Mutating a minibinder against dTTP/UTP pyrophosphatase

The target is dTTP/UTP pyrophosphatase from Gammaproteobacteria.

Target sequence: MKRLAFVLASASPRRRELLSGIGLAFDIDKPDIEESPFRGETASDYVRRLAGEKARTVLQRQSNRLILAADTTVVIDGDILEKPNSKDEGVEMLQRLSGTRHQVMTGVSIINDDRESSFVSTSYVIFRALAEDEILWYWNTGEPRDKAGGYGLQGAGGAFIEAINGSYSNVIGLPLAETVSLLRSFGVKVMQNS

Starting binder: MKTYEELFEEFREALLEIVQEGETPEEMKEKVQERLAKTLEELEELAEERGGEEGAPEILERFEFRVIIYFQMIMEVIAALEN

Here is the predicted structure of the unmutated complex.
Amino acid sequence: MKRLAFVLASASPRRRELLSGIGLAFDIDKPDIEESPFRGETASDYVRRLAGEKARTVLQRQSNRLILAADTTVVIDGDILEKPNSKDEGVEMLQRLSGTRHQVMTGVSIINDDRESSFVSTSYVIFRALAEDEILWYWNTGEPRDKAGGYGLQGAGGAFIEAINGSYSNVIGLPLAETVSLLRSFGVKVMQNS
Amino acid sequence: MKTYEELFEEFREALLEIVQEGETPEEMKEKVQERLAKTLEELEELAEERGGEEGAPEILERFEFRVIIYFQMIMEVIAALEN
Repeated sequence: MKRLAFVLASASPRRRELLSGIGLAFDIDKPDIEESPFRGETASDYVRRLAGEKARTVLQRQSNRLILAADTTVVIDGDILEKPNSKDEGVEMLQRLSGTRHQVMTGVSIINDDRESSFVSTSYVIFRALAEDEILWYWNTGEPRDKAGGYGLQGAGGAFIEAINGSYSNVIGLPLAETVSLLRSFGVKVMQNS
Repeated sequence: MKTYEELFEEFREALLEIVQEGETPEEMKEKVQERLAKTLEELEELAEERGGEEGAPEILERFEFRVIIYFQMIMEVIAALEN
């Protein structure tokens, strides 16, 4: 079996769909790392660090491969909103995001045995005001449970979004413009040869 | 008669082909915008022809949203090719 052009160090179905949706083929190897911010760590430093740790962990068992990793989080007023641990937490996150602007930040790391490159992409998302009953309804769909900030763009949570300033793919989980540019800088062909 | 899912897949394949065969980013952008408009129109026509539950505004809006998201993804790739 031939090795594909790179390894995606992620179990995220959204990232697989984004990359496959632009015609890329890749292998998957899920990293198992601790995902919590250090005391005083900014959201930008956090997602960059996690993307790097994921990539390096996978490189250790996938030597001579190009590894792509990413980490995405939601930030409001400087606070990192991780995946909710309970209904109460998820509802509180959505109440906090209601009627206001927040950031979605993705750290991306691309590494091989010779070099490592990384970046952070930030997009701004504006929610319309949300009624309590639609927040409770949305929680009960199950969609929020595995998502930073308690929502996802491509599902029912997309109806909450009034505007996105930045990259739609970043809000989904992988900023395609910068990621494709970086993959090409490592020699990966994306839809064109020149 | 095509399904909504078939129209989406045709759209996706058409956009990938436009980028693969395009000579300049400007040409690619123009063609993908033209194809977007065509597909949105086809979705609306399908919704009118189906009527009933399959023609419901919620179903049409769901597929229009998927088409627009994919269009934005491709526009991001075209931007990456410029650099």

All structures and binding changes here are computed predictions, not lab measurements.

1. The model suggests that F65W/Y70W/M73A/E76D leaves affinity far lower than at the start. The binder's Glu76 hydrogen-bonds to target Ser167 and Ser169 and to the backbone of Ser169, Leu176 and Ala177; the shorter Asp makes none of these bonds. Ala73 also gives up methionine's packing against target Leu18 and Leu176, and the binder shifts. Both tryptophans keep contact, so positions 73 and 76 are the likelier culprits, though neither is isolated.

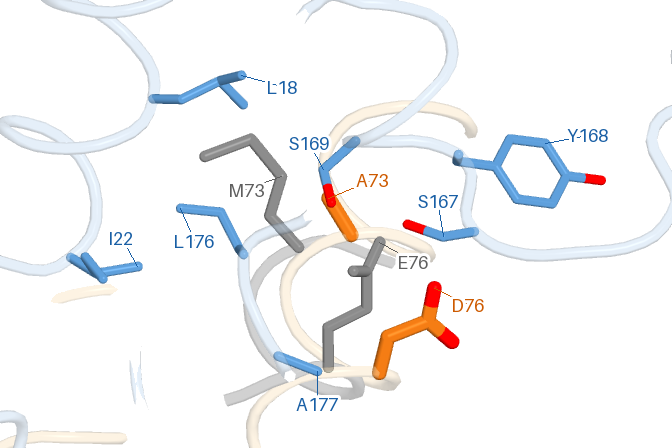
E76D and M73A near target Leu18, Ser167, Ser169 and Leu176, with old side chains gray, new ones orange and target residues blue. Only one of the repeated predictions is pictured each time, with dashes for its possible hydrogen bonds; a bond that most other predictions lack is treated as absent in the text.

2. The Q20E/M73I variant is predicted to be a much weaker binder than the incumbent, still the starting design. Glu20 stays against target Met191, but Ile73 only grazes the two target leucines, and binder Glu76 loses its hold on target Ala177. A β-branched side chain probably cannot match methionine's flexible reach.

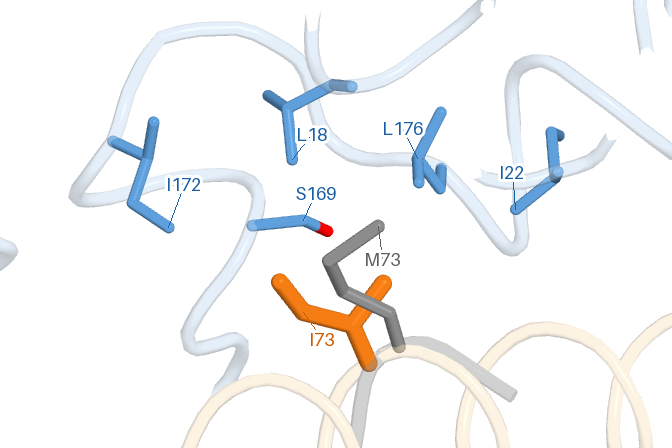
M73I with target Leu18, Ile172 and Leu176.

3. With M73F/A80S on the binder, computed affinity drops sharply, and the model finds no reliable binding mode. A rigid ring may not fit where Met73 meets the target leucines, and serine brings a hydroxyl to where Ala80 rests on target Ala177 and Val180. Either could be responsible.

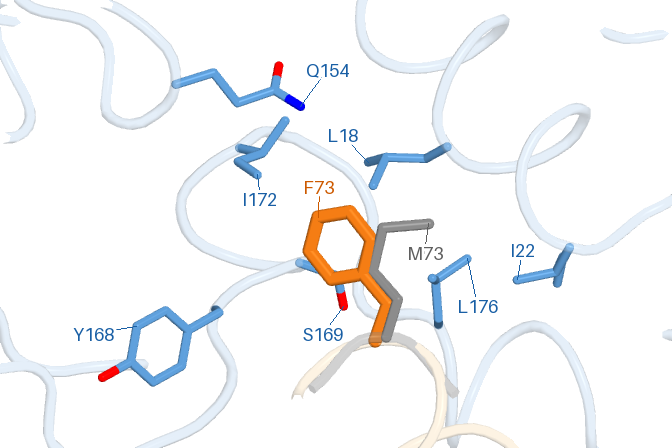
M73F with target Leu18, Ile22 and Leu176.

4. Under F65I/Y70A/E76D/A80G, the modelled interaction is strongly disfavoured. Asp76 reaches both target serines this time, but misses the backbone bonds. Ile65 lets go of target Leu153 and Gly158, Ala70 loses tyrosine's hydrogen bond to the backbone of target Gly21, and Gly80 makes only glancing contact. The losses run along helix 3, so no single mutation can be blamed.

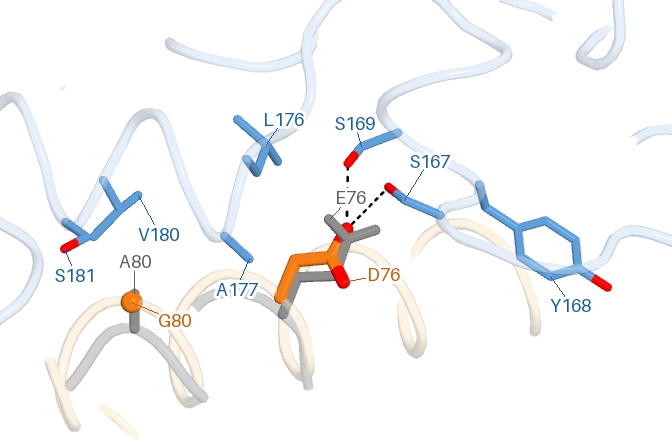
E76D and A80G with target Ser167, Ser169, Ala177 and Val180.

5. L16W/Q20V/M28Q/L81I in the binder is expected to weaken binding severely, and no dependable complex emerges. In the incumbent, Leu16 and Gln20 of helix 1 lie against target Met191, Leu81 meets target Arg184, and Met28 has no lasting contact. Tryptophan may be too bulky at position 16, but that is a guess.

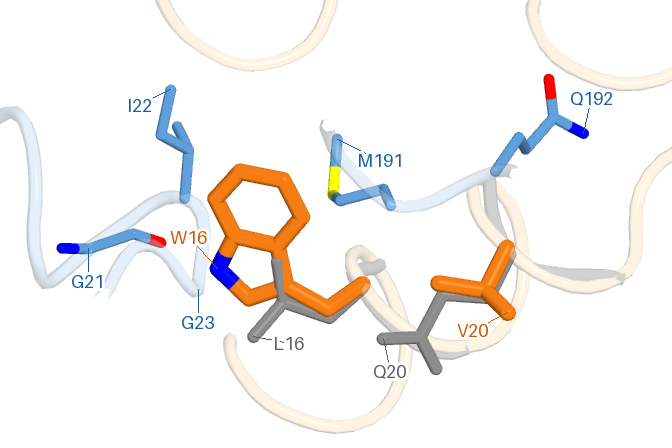
L16W and Q20V, laid onto the earlier pose, with target Ile22 and Met191.

6. If L60A/I69T is applied, predicted binding goes down, though less steeply than in the preceding steps. Position 60 has no stable target contact either way. Ile69 brushes target Gln154 and Ile172, while the more polar Thr brushes only Ile172, and binder Glu76 loses its bond to the backbone of target Ala177. These small changes explain the drop only partly.

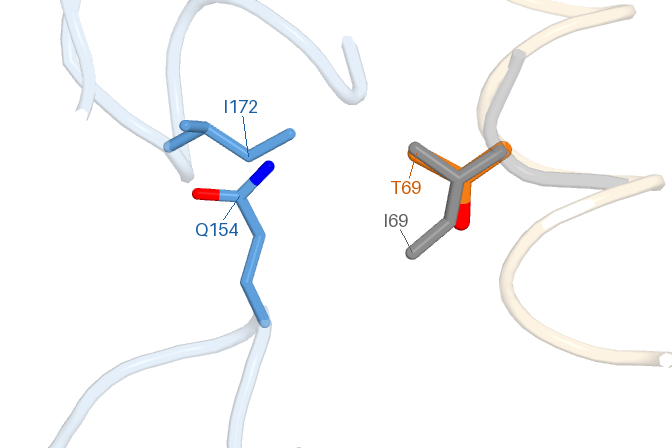
I69T with target Gln154 and Ile172.

7. The model suggests that L16P/F65L leaves affinity far lower, and it cannot place the binder with confidence. In the incumbent, Leu16 contacts target Ile22 and Met191 from within helix 1. Proline lacks the backbone NH that a helix needs, so it plausibly distorts this stretch.

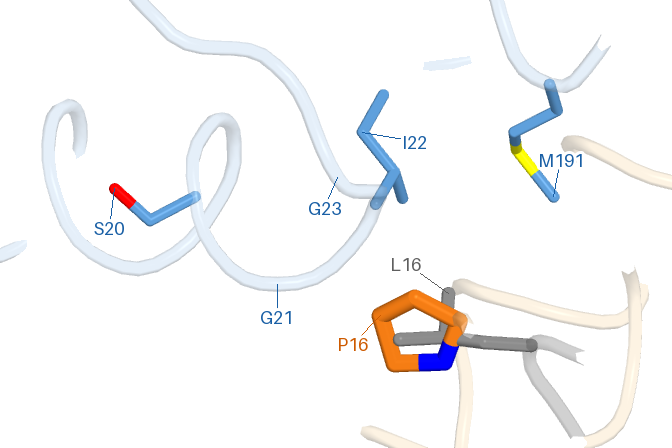
L16P with target Ile22 and Met191.

8. The L16I/F65L variant is predicted to be a stronger binder, and it becomes the incumbent. Ile16 keeps target Met191 but loses Ile22, and Leu65 only skims target Leu153. The gains come elsewhere: binder Ile69, Glu76 and Ala80 now pack against target Gln154, Leu176 and Ser181, respectively, perhaps because helix 3 seats better. Since F65L appears in both steps, the loss in step 7 points to the proline.

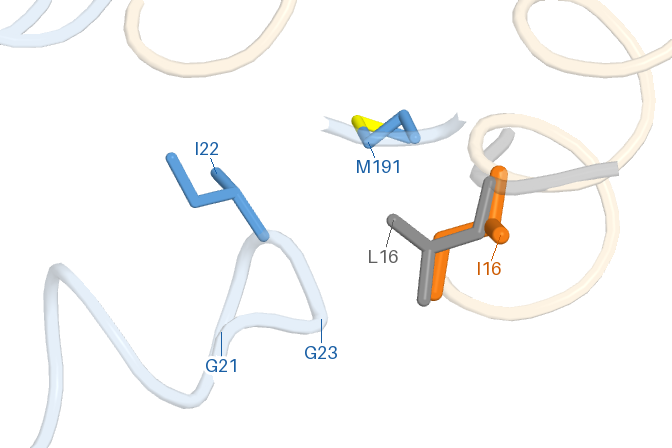
L16I with target Ile22 and Met191.

9. With M73F/E76A on the new incumbent, computed affinity falls a long way. The binder adopts a different pose, with Phe73 against target residues including Tyr138 and Phe160. Alanine cannot make glutamate's hydrogen bonds, which may be what frees the binder to move, and the new aromatic contacts evidently do not compensate.

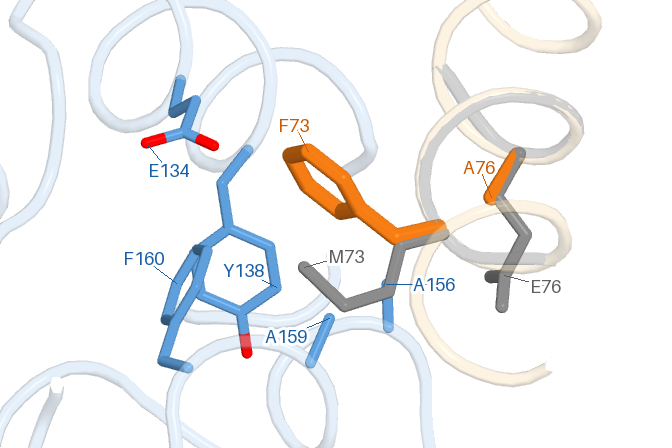
E76A and M73F, with the old binder laid onto the new pose, near target Tyr138, Ala156 and Phe160.

10. Under I69A/E76R, the interaction is expected to be heavily disfavoured, with no settled pose. Alanine trims a side chain that lay against target Leu153 and Gln154. Binder Glu76 sits near target Glu178, so a positive charge might look attractive, but its direct partners are hydroxyls and backbone at the starts of two target helices. Such a site typically suits a carboxylate better than arginine.

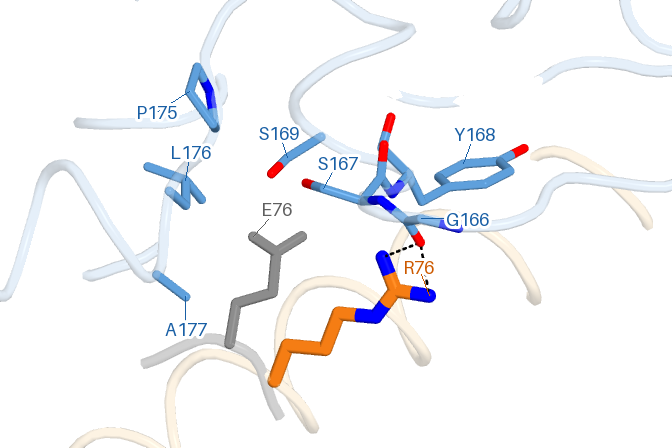
E76R with target Ser167, Ser169, Leu176 and Ala177.

11. E76K/N83D in the binder greatly weakens modelled binding, again leaving the pose uncertain. Asn83, the binder's last residue, only brushes target Ser181 and Arg184. Suspicion therefore falls on Lys76, which puts a hydrogen-bond donor where glutamate supplies acceptors.

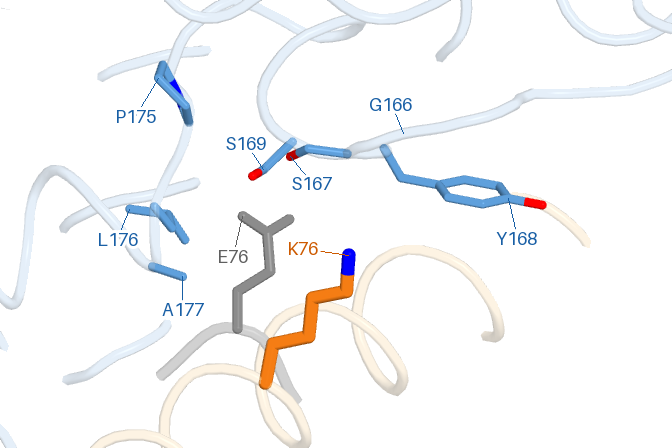
E76K with target Ser167, Ser169, Leu176 and Ala177.

12. If I69A/A80Q is applied, predicted binding goes far down and no convincing complex forms. Binder Ala80 fits closely against target Ala177, Val180 and Ser181, which probably leaves little room for glutamine. Losing Ile69's packing could contribute as well.

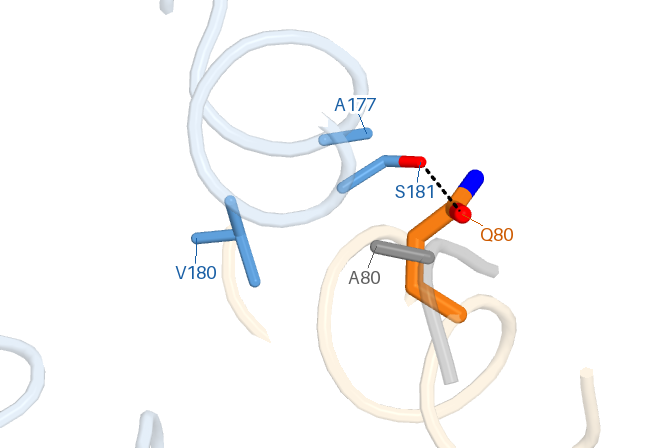
A80Q with target Ala177, Val180 and Ser181.

13. The model suggests that I16W/Y70T/E76Y/V77I leaves affinity much lower, with no trustworthy pose. Tyr76 replaces the carboxylate with a large ring, and Thr70 is probably too short to reach target Gly21. The other two mutations alter side chains that lie on target Met191, so the causes cannot be separated.

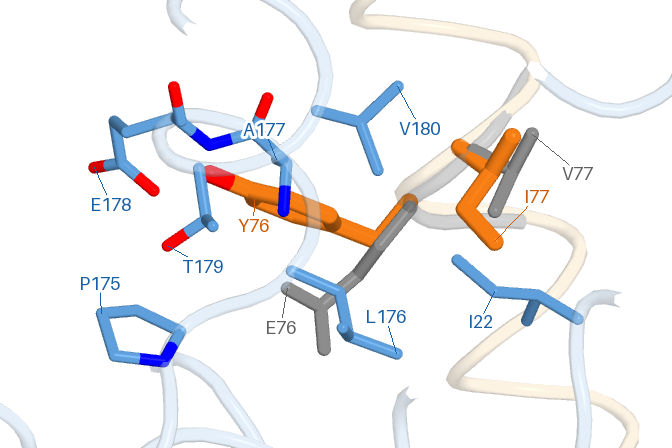
E76Y and V77I, laid onto the earlier pose, with target Ile22, Leu176 and Ala177.

14. The V19R/Y70F/I74F/E76F variant is predicted to be a far weaker binder and does not dock reliably. Phenylalanine removes the hydrogen-bonding groups at both 70 and 76. Meanwhile, Arg19 and Phe74 bring charge and bulk to where two compact hydrophobic side chains meet target Met191, which may add to the damage.

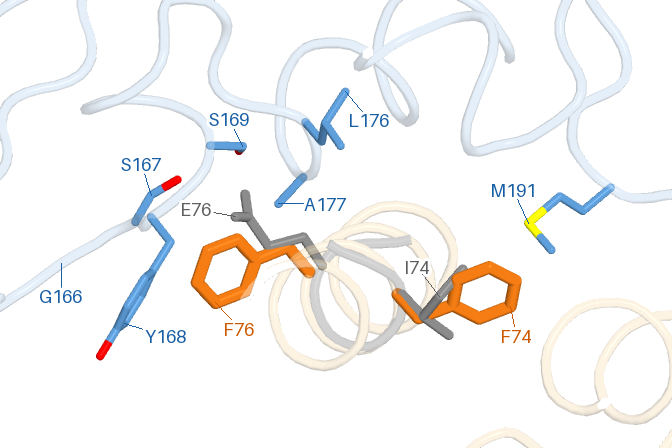
E76F and I74F, laid onto the earlier pose, with target Ser167, Ser169 and Met191.

15. With K38A/I68F/A79K/A80G on the binder, computed affinity increases, and all four mutations carry forward. Two positions join the interface: Phe68 meets target Tyr168, a natural aromatic pairing, and Lys79 lies against target Ala177, presumably using its methylenes. Gly80 gives up alanine's packing but keeps its backbone hydrogen bond to target Arg184, and binder Leu81 adds another. Ala38 has no lasting contact. Together, the gains seem to outweigh losses such as Glu76's bond to the backbone of target Ala177.

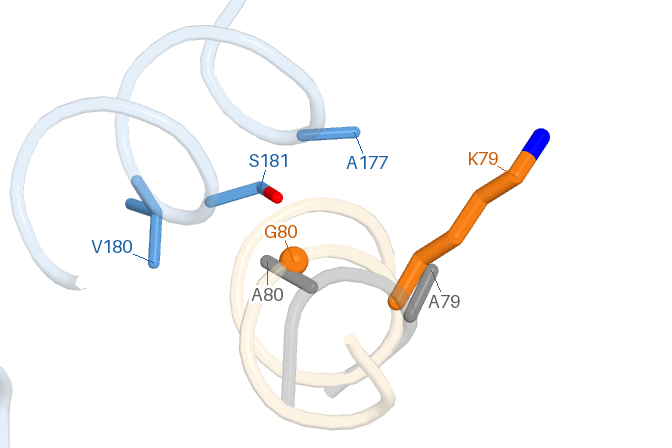
A80G and A79K with target Ala177, Val180 and Ser181.

16. Under R12W/I16K/I69K/E82L, the modelled interaction is strongly disfavoured, and the binder has no clear placement. The incumbent's Arg12 and Glu82 contribute little contact, whereas its Ile16 covers target Met191 and its Ile69 covers target Leu153 and Gln154. Putting charges into those two packing positions is the likelier problem.

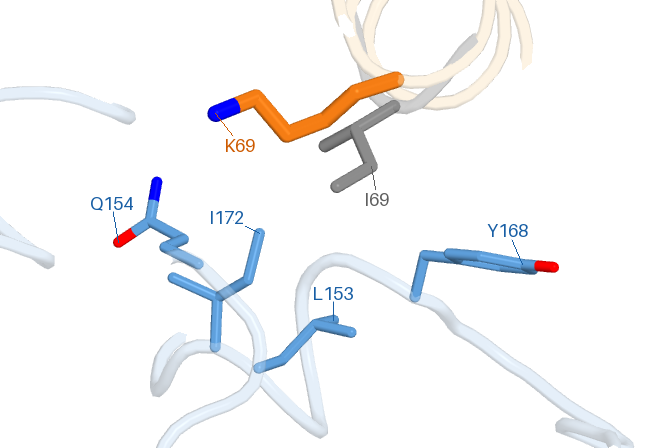
I69K with target Leu153, Gln154 and Tyr168.

17. I69F/L81Y in the binder is expected to weaken binding greatly. Phe69 leaves target Leu153 and Gln154 for Tyr168, and binder Gly80 loses its bond to target Arg184. Yet Tyr81 gains packing against target Val180 and Val190, plus hydrogen bonds to Gln192 and the Val190 backbone. The contacts do not readily explain so large a drop.

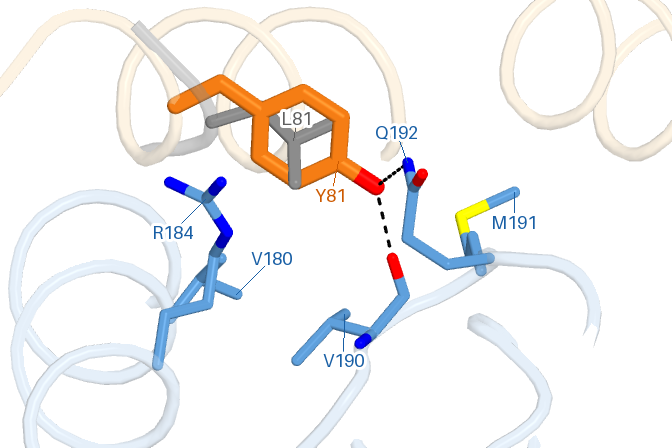
L81Y with target Val180, Arg184, Val190 and Gln192.

The best design is the incumbent from step 15, carrying L16I/K38A/F65L/I68F/A79K/A80G. It is predicted to bind far better than the start, with a confidently modelled interface.

Final binder: MKTYEELFEEFREALIEIVQEGETPEEMKEKVQERLAATLEELEELAEERGGEEGAPEILERFELRVFIYFQMIMEVIKGLEN

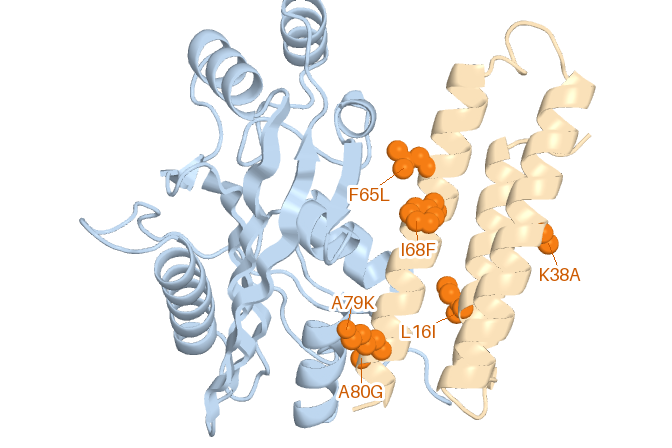
The final complex, with the target pale blue, the binder pale orange and side chains that differ from the start as orange spheres.

The predictions favour a binder that rests mainly on helix 3. They favour glutamate at 76, hydrogen-bonded to target Ser167, Ser169 and nearby backbone, and flexible methionine at 73, against target Leu18 and Leu176. Tyr70 supplies a hydroxyl to the backbone of target Gly21, and Ile69 a medium-sized hydrophobic group to target Leu153 and Gln154. Every variant that replaces one of these four fares worse, though always alongside other mutations.

Around that core, the model prefers aliphatic side chains at binder positions 16, 19, 74 and 77, facing target Met191 and Ile22, with a tiny residue at 80 and leucine at 81 beside target Arg184. Leu65, Phe68 and Lys79 belong to favoured combinations, without individual proof. The predictions argue against shortening, neutralising or reversing the acid at 76, against proline, lysine or tryptophan at 16, and against extra bulk at 80.